Engineer: The target is Autophagy-related protein 101 from Streptophytina.

Target sequence: MNCEMFHLRELDVEPYQIREVLRCILHTVMFNRALGLVRPRDVDSELFDLTYVQCGDLTFEKKMEEKIDQLIAWVEKHPNKKITVCLSFYETRSKQNAWFGHKMERLYWEQWYVTLNTTVQQSHLRSKPHHDKLGDALDLMTDERSKRHALLESGLKEVMLQILQQVNEKKDHVPPVTSQDVVSFPYEISIPSSSDSSFGMDMFKRMLQTGPPTMLG

Starting minibinder: MDEKEKLKKRAKSLIKNMIKVLRKEAKKEDGNTYALDEMFRSLLNLLALLKYEEDYKKIIDAFEKFKDGELDYEEAEEVLEEVLESIDEE

Co-folded model of the target and the binder:
Amino acid sequence: MNCEMFHLRELDVEPYQIREVLRCILHTVMFNRALGLVRPRDVDSELFDLTYVQCGDLTFEKKMEEKIDQLIAWVEKHPNKKITVCLSFYETRSKQNAWFGHKMERLYWEQWYVTLNTTVQQSHLRSKPHHDKLGDALDLMTDERSKRHALLESGLKEVMLQILQQVNEKKDHVPPVTSQDVVSFPYEISIPSSSDSSFGMDMFKRMLQTGPPTMLG
Amino acid sequence: MDEKEKLKKRAKSLIKNMIKVLRKEAKKEDGNTYALDEMFRSLLNLLALLKYEEDYKKIIDAFEKFKDGELDYEEAEEVLEEVLESIDEE
């Protein structure tokens, strides 16, 4: 079984926007994969003029918010970095050993890569004179932030459309639903880890290693 | 300018496709609702993005009733046709 990997359009974000951007994206993906008995819940975004649909699973919401908390803490320590968040769906496979018992493996069948570029920073003020231009500089900064916000909002809507397109076009890899739970597929949310673990580079290596192995040669 | 038109076009195409699937499955004794479940979810996402609140409410109600067996294929088709007409007028 090959893992389907979806790379969503990269978005330029400021740190305060990260939580809501990920809420919109991750809830949309999960709603379209929560194939159990669901009561859809529409949510108006706190920062953007858009409405997304969530499956209403409290366990998923809690796990997602905890991962977002960890990501934001990481971004505060590593400003101006490109970050990748991955929502993965897998099956658990027991591999029996005659004398050692069972070993559990995760066989990933779908992965959604969300790439956020946090290098979009307000740099216009560092060249400002010390006098009467402070008011003009604040006005210019406000206009620029508004333009970036509008671009992000438009890009976010395109990402949500990209999600819907992929869900509709790629279905053959999705396993049978065997549970009536709203969220019946095991899932994993991967973020850059702390600096003492192999942050984004390890995540990239893991992402690449779920594809066909080329090392047979 | 192009965002709303893209969403509308996508929603209309999806609804027309859903109606075709409903008509095919209604002719079968063992109609399969799995494909429709995914299409309903996509339509809900599109209507939410369009902020067509009344159409969204109609589709939520139809989706839940269809899953519970309280709405048959013909009734589901009627709701979809009503929403399709509503989107065309927007």

Analyst: The structures and binding outcomes here are all computed predictions, not measurements.

Engineer: Would ordering R to A at position 41 with E to D at position 64 give me a better binder?

Analyst: No, a worse one is predicted. R41, in the binder's second helix, hydrogen-bonds to the backbone of target F31 and A34. Alanine still touches F31 but has no side chain able to make those bonds, and binder F63 loses target P40. Position 64 in the third helix only grazes the target to begin with, so I suspect the arginine. We keep the starting design.

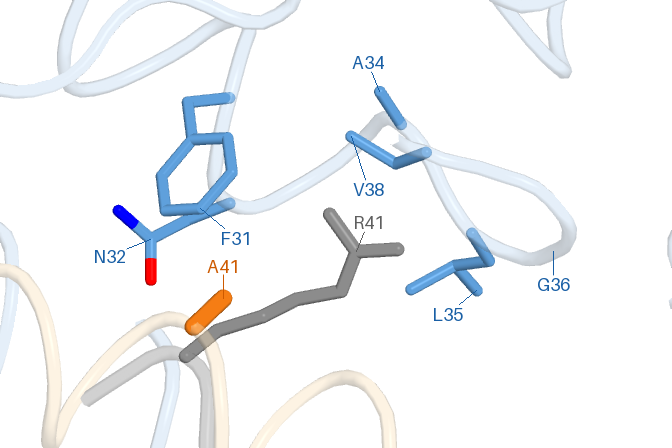
R to A at position 41 near target F31 and A34, with the old side chain gray, the new one orange and target residues blue. These views use one predicted model apiece and draw its polar contacts as dashes; only those that persist from model to model count as bonds in the text.

Engineer: Is E to N at position 38 with L to F at position 49 expected to enhance or reduce affinity?

Analyst: It's expected to do neither. In the second helix, position 38 gives up a salt bridge to target K171, while phenylalanine at 49 keeps target M160 and adds T51 and L161. The effects may cancel, or both may be small. Neither substitution is kept.

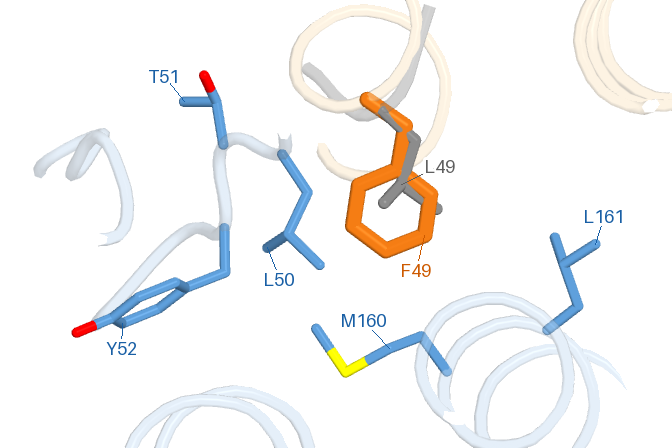
L to F at position 49, with target T51, M160 and L161.

Engineer: Is binding better after K to D at position 4 and E to D at position 77?

Analyst: Better, yes, as modelled. K4 in the first helix has no lasting contact, whereas aspartate forms a salt bridge with target K157, which binder E3 lets go. Binder L7 shifts from target L161 to K157 and E158, and binder R10 pairs with E158. Position 77 in the fourth helix makes no steady contact either way, so the charge reversal is the likelier cause, though it isn't isolated. This becomes the working design.

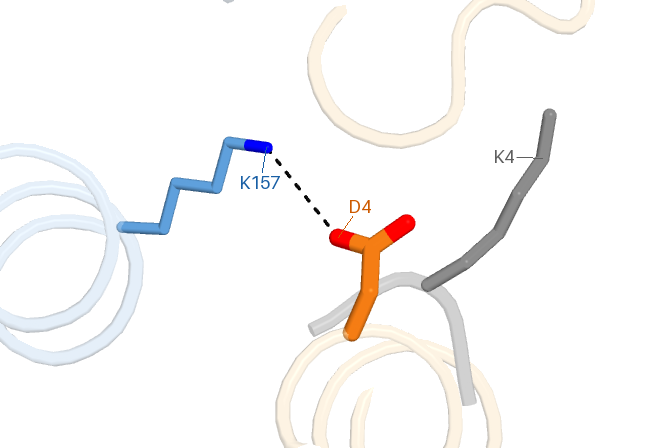
K to D at position 4 beside target K157, with the old binder laid onto the new pose.

Engineer: Could Y to Q at position 34 with R to T at position 41 weaken the interaction?

Analyst: Yes, it's predicted to weaken it. Y34, in the second helix, lies against target L35, V177 and F185. Glutamine loses F185 but hydrogen-bonds to the backbone of P175 and V177. Threonine at 41 drops the bonds to target F31 and A34, probably being too short to reach. Either substitution could be responsible.

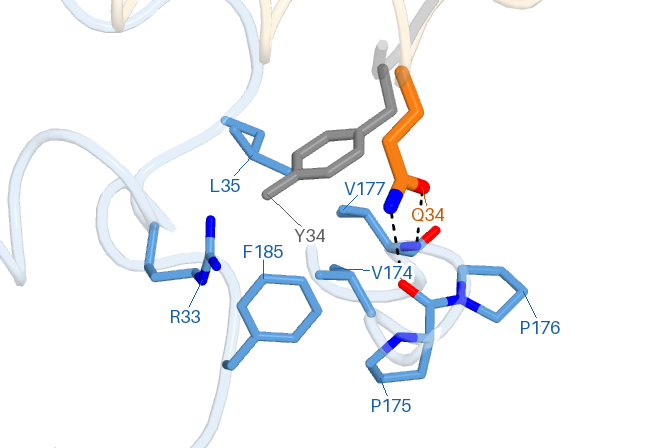
Y to Q at position 34, with target L35, P175, V177 and F185.

Engineer: Would R to L at position 10 plus Y to E at position 56 beat the working design?

Analyst: No, it's predicted to bind far worse. Leucine at 10 still meets target L161 but forfeits the salt bridge to E158. In the third helix, Y56 rests against target D42, and glutamate puts a negative charge next to that acid. The lost attraction and the new repulsion plausibly add up.

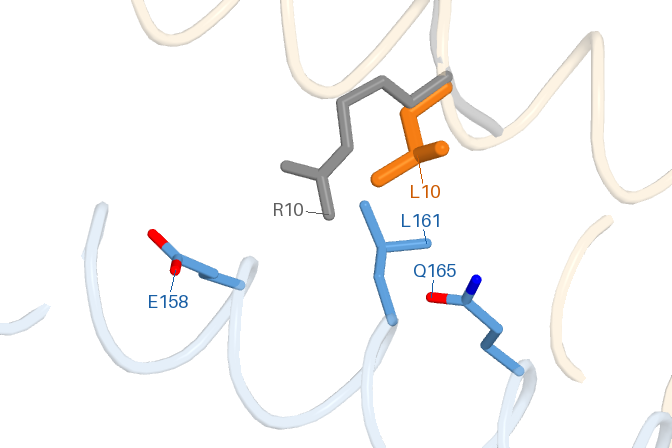
R to L at position 10, with target E158, L161 and Q165.

Engineer: Should A to M at position 11 raise or lower affinity?

Analyst: Neither, by the prediction. Alanine in the first helix just brushes target L161, and methionine settles against it. The extra nonpolar contact fits but apparently adds little, so alanine stays.

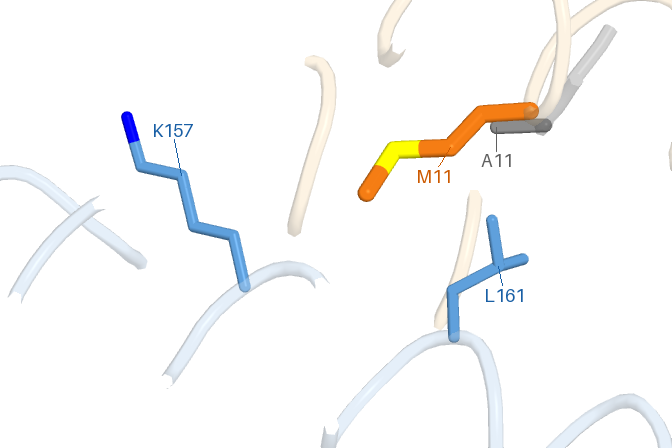
A to M at position 11, with target K157 and L161.

Engineer: Does binding improve after R to V at position 41, on its own?

Analyst: No, it's predicted to be far worse. Valine touches target F31 and N32 but cannot bond to the target backbone. Binder A48 also loses target T51, and binder F63 loses P40. This isolates position 41, and suggests the arginine helps seat the surrounding interface.

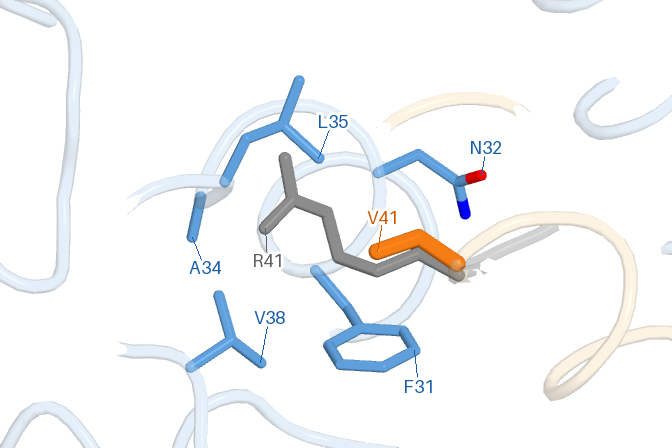
R to V at position 41, with target F31, N32 and A34.

Engineer: Could N to S at position 17 with A to L at position 48 loosen the interaction?

Analyst: Unlikely; predicted binding stays similar. N17 in the first helix hardly reaches target N168, so serine has little to lose. Leucine at 48, in the second helix, meets target T51 just as alanine does. There seems to be room for it but no reward, and the working design stands.

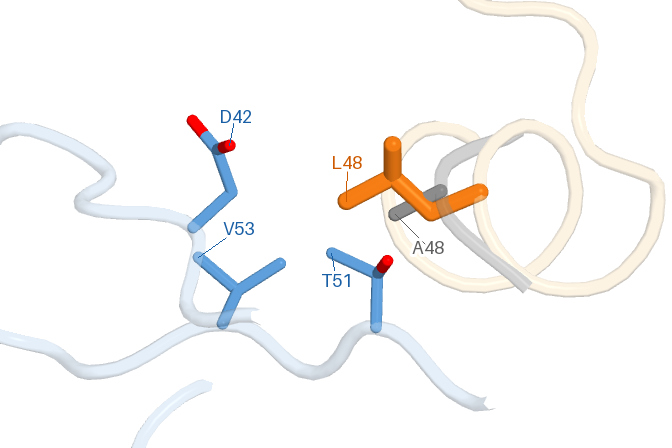
A to L at position 48, with target D42, T51 and V53.

Engineer: Would ordering R to F at position 41 get me a better binder?

Analyst: No, the prediction is a worse one. The ring lies against target F31 and V38, but the arginine's backbone bonds are gone, as is the bond from binder K67 to target G36. Bulk apparently doesn't replace a long hydrogen-bond donor facing backbone carbonyls.

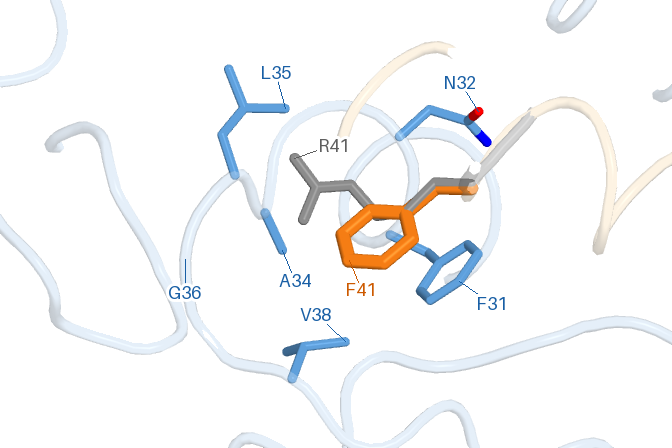
R to F at position 41, with target F31, A34, G36 and V38.

Engineer: Is L to F at position 14 with I to N at position 60 likely to enhance or reduce affinity?

Analyst: It's expected to reduce it. Phenylalanine in the first helix keeps target L164 and Q165 and adds N168. In the third helix, I60 covers target P40, which asparagine scarcely reaches. Losing nonpolar cover over the proline may be the cost, but I can't clear the phenylalanine.

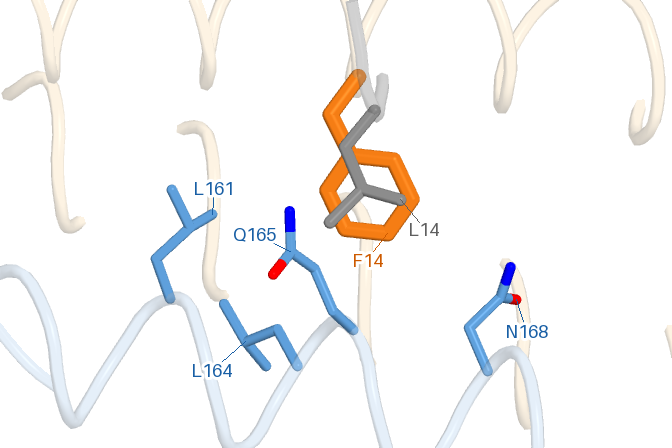
L to F at position 14, with target L164, Q165 and N168.

Engineer: Is binding better after S to I at position 42, or not?

Analyst: Better, the prediction says. Serine in the second helix hydrogen-bonds to target N32. Isoleucine gives that up and nestles against V167 and N168 on a target helix. Burying nonpolar surface there seems worth more than the small polar bond. It joins D4 and D77 in the working design.

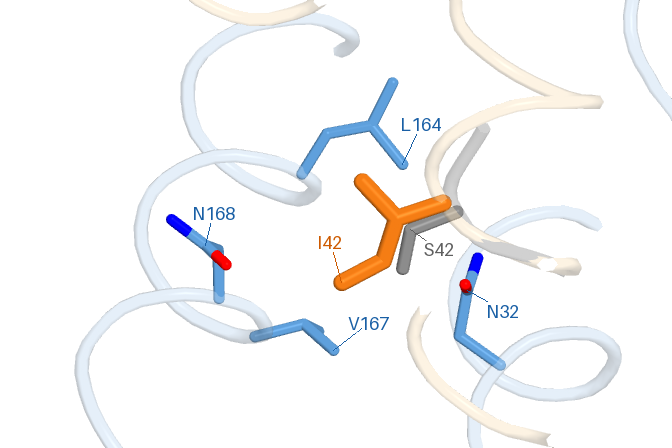
S to I at position 42, with target N32, V167 and N168.

Engineer: Could D to N at position 37 with L to Q at position 46 weaken the interaction?

Analyst: Yes, the predicted weakening is large. Both sit in the second helix. Position 37 loses only a glancing touch on target L35, but L46 presses against target L164, and glutamine nearly loses that contact. Binder R10's salt bridge to target E158 also goes. A polar group on a hydrophobic patch is the likelier culprit.

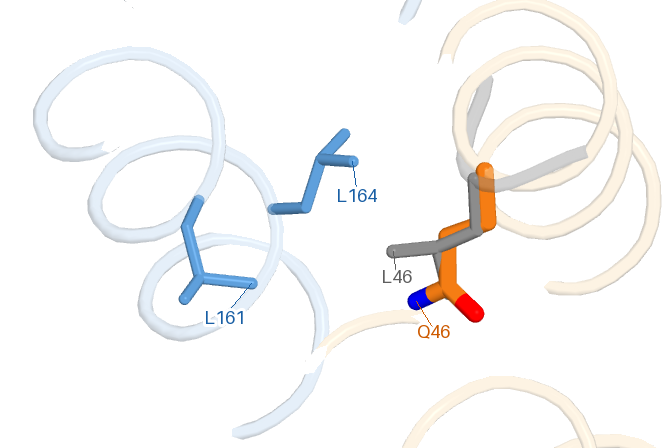
L to Q at position 46, with target L161 and L164.

Engineer: Would E to A at position 38 with I to H at position 42 be a better binder to order?

Analyst: No, a far worse one, as computed. In the working design, E38 forms a salt bridge with target R33 and touches V167; alanine does neither. Histidine keeps isoleucine's neighbors, V167 and N168, but is more polar and differently shaped. Position 38 tolerated asparagine earlier, though in a different background, so I can't apportion the loss.

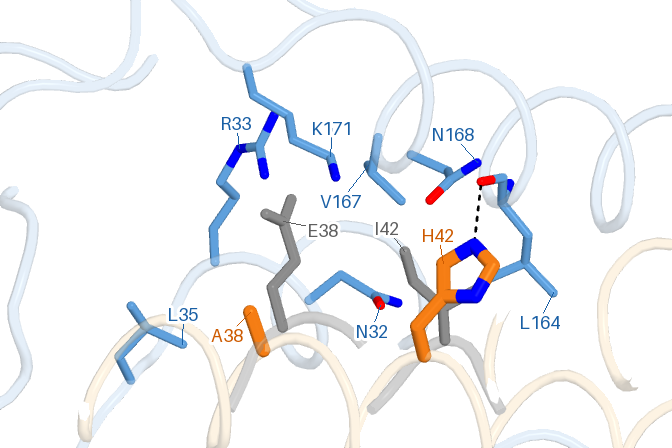
I to H at position 42 and E to A at position 38, with target R33, V167 and N168.

Engineer: Is L to R at position 46 with A to K at position 48 expected to help or hurt affinity?

Analyst: It's expected to hurt a great deal. The binder no longer has a reliable placement, so there are no new contacts to read. The original residues face target L164 and T51, and long, charged side chains probably fit poorly in that close-packed stretch.

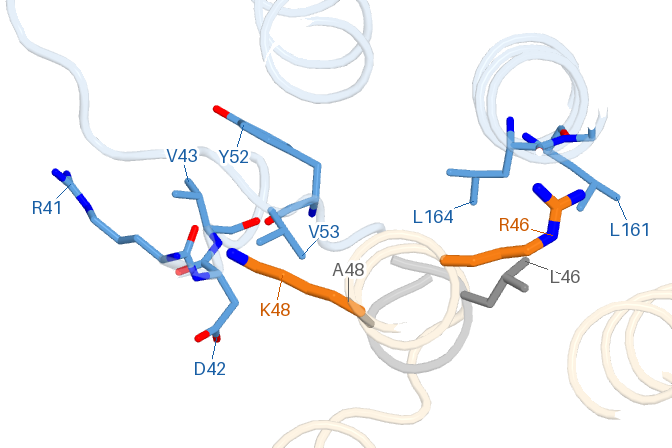
L to R at position 46 and A to K at position 48, laid onto the earlier design's pose near target V53 and L164.

Engineer: Is binding any better after L to K at position 49?

Analyst: No, it's predicted to be far worse, and how the binder docks becomes uncertain. L49 normally sits against target M160. Since phenylalanine was tolerated here, I infer that the site accepts extra size but not a buried charge.

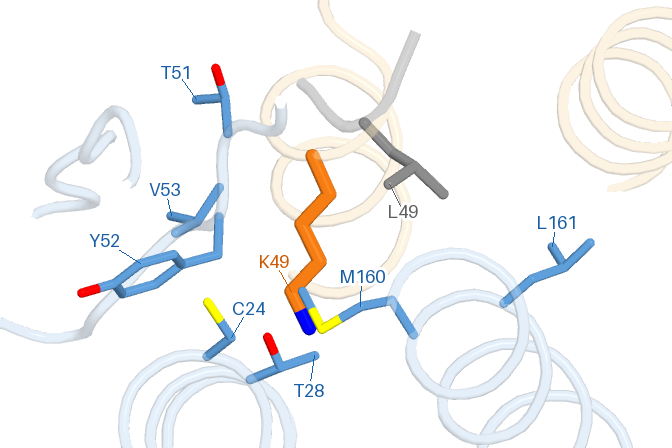
L to K at position 49, laid onto the earlier design's pose near target T51, M160 and L161.

Engineer: Could K to R at position 6 weaken the interaction?

Analyst: Unlikely; the modelled binding is about the same. Neither side chain at this first-helix position stays in contact with the target, and the charge is preserved. Lysine remains.

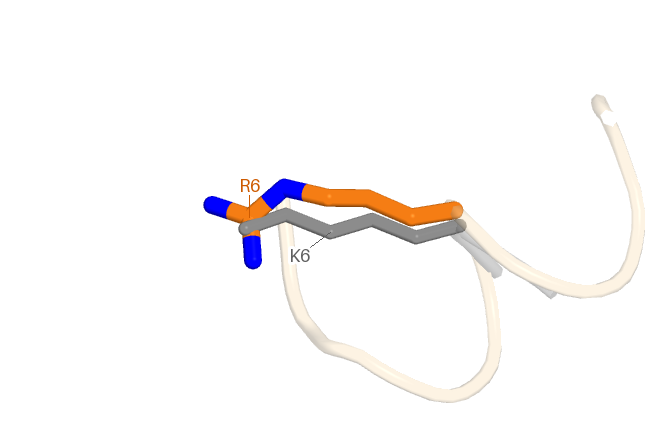
K to R at position 6, with no target residue close enough to be drawn.

Engineer: Would ordering L to F at position 44 improve on what I have?

Analyst: No, it's predicted to be equivalent. Leucine in the second helix touches target P40, and phenylalanine adds V53. Meanwhile binder R41 trades its bond to the target backbone at F31 for one at G36, and binder N45 loses F31. The ring seems to rearrange contacts without a net gain.

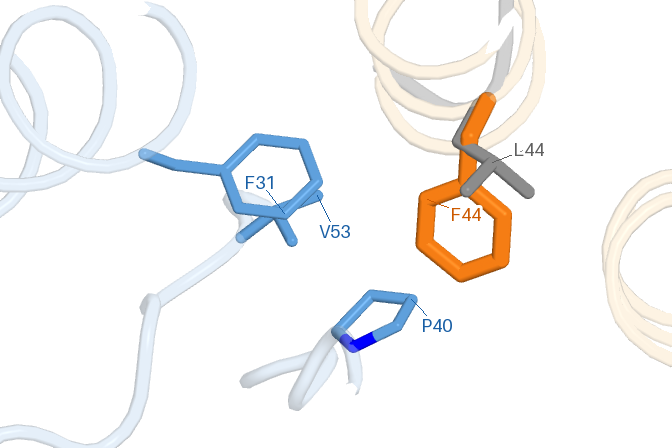
L to F at position 44, with target F31, P40 and V53.

Engineer: Is L to P at position 46 with Y to K at position 56 expected to enhance or reduce affinity?

Analyst: It's expected to reduce it sharply, leaving no dependable bound arrangement. Proline probably distorts the second helix where leucine meets target L164. Lysine might suit target D42, but it removes the ring lying against D42 and V53. Their separate effects are unknown.

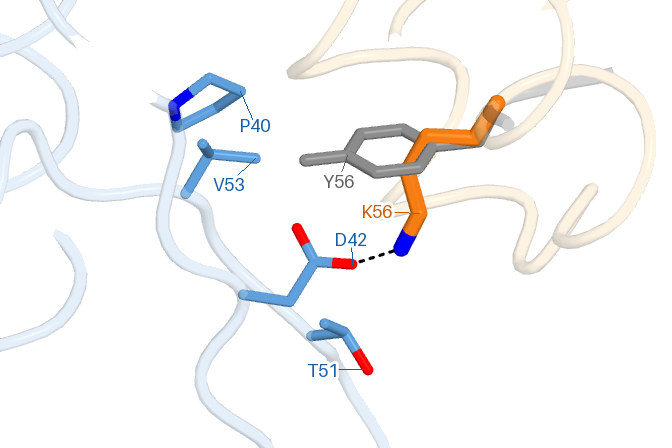
Y to K at position 56, with target P40, D42, T51 and V53.

Engineer: Which design comes out best overall?

Analyst: The working design, with K to D at position 4, S to I at position 42 and E to D at position 77. It's predicted to bind far better than the start, with a confidently modelled interface.

Its sequence: MDEDEKLKKRAKSLIKNMIKVLRKEAKKEDGNTYALDEMFRILLNLLALLKYEEDYKKIIDAFEKFKDGELDYEEADEVLEEVLESIDEE

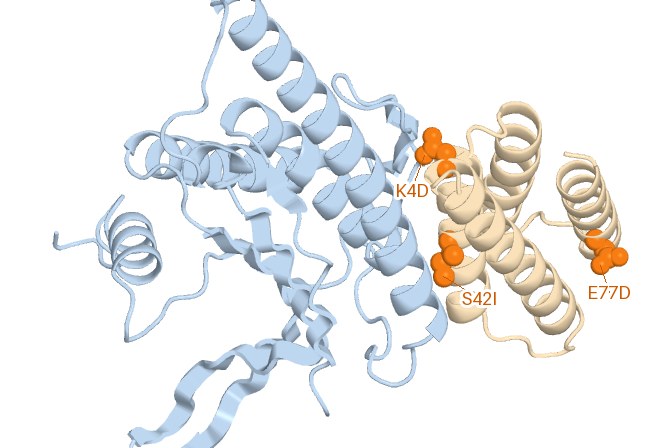
The whole final complex, with the target pale blue, the binder pale orange and side chains that differ from the start as orange spheres.

Engineer: So what does this target want from a binder?

Analyst: The predictions favor an interface built around the binder's second helix. Position 41 wants arginine, bonding to the target backbone around F31 and A34. Position 42 prefers isoleucine against target V167, and position 49 wants a hydrophobic side chain against M160. Those rest on single substitutions.

Paired substitutions point more tentatively to leucine at 46 against target L164, tyrosine at 56 over D42 and V53, and isoleucine at 60 on P40. They also suggest complementary charges: binder D4 with target K157, binder R10 with target E158, and perhaps binder E38 with target R33.

The predictions argue against replacing R41, putting polar or charged residues at 46 or 49, placing proline in that helix, or setting an acid beside target D42. Extra bulk at 11, 44 or 48 is tolerated but brings no predicted gain.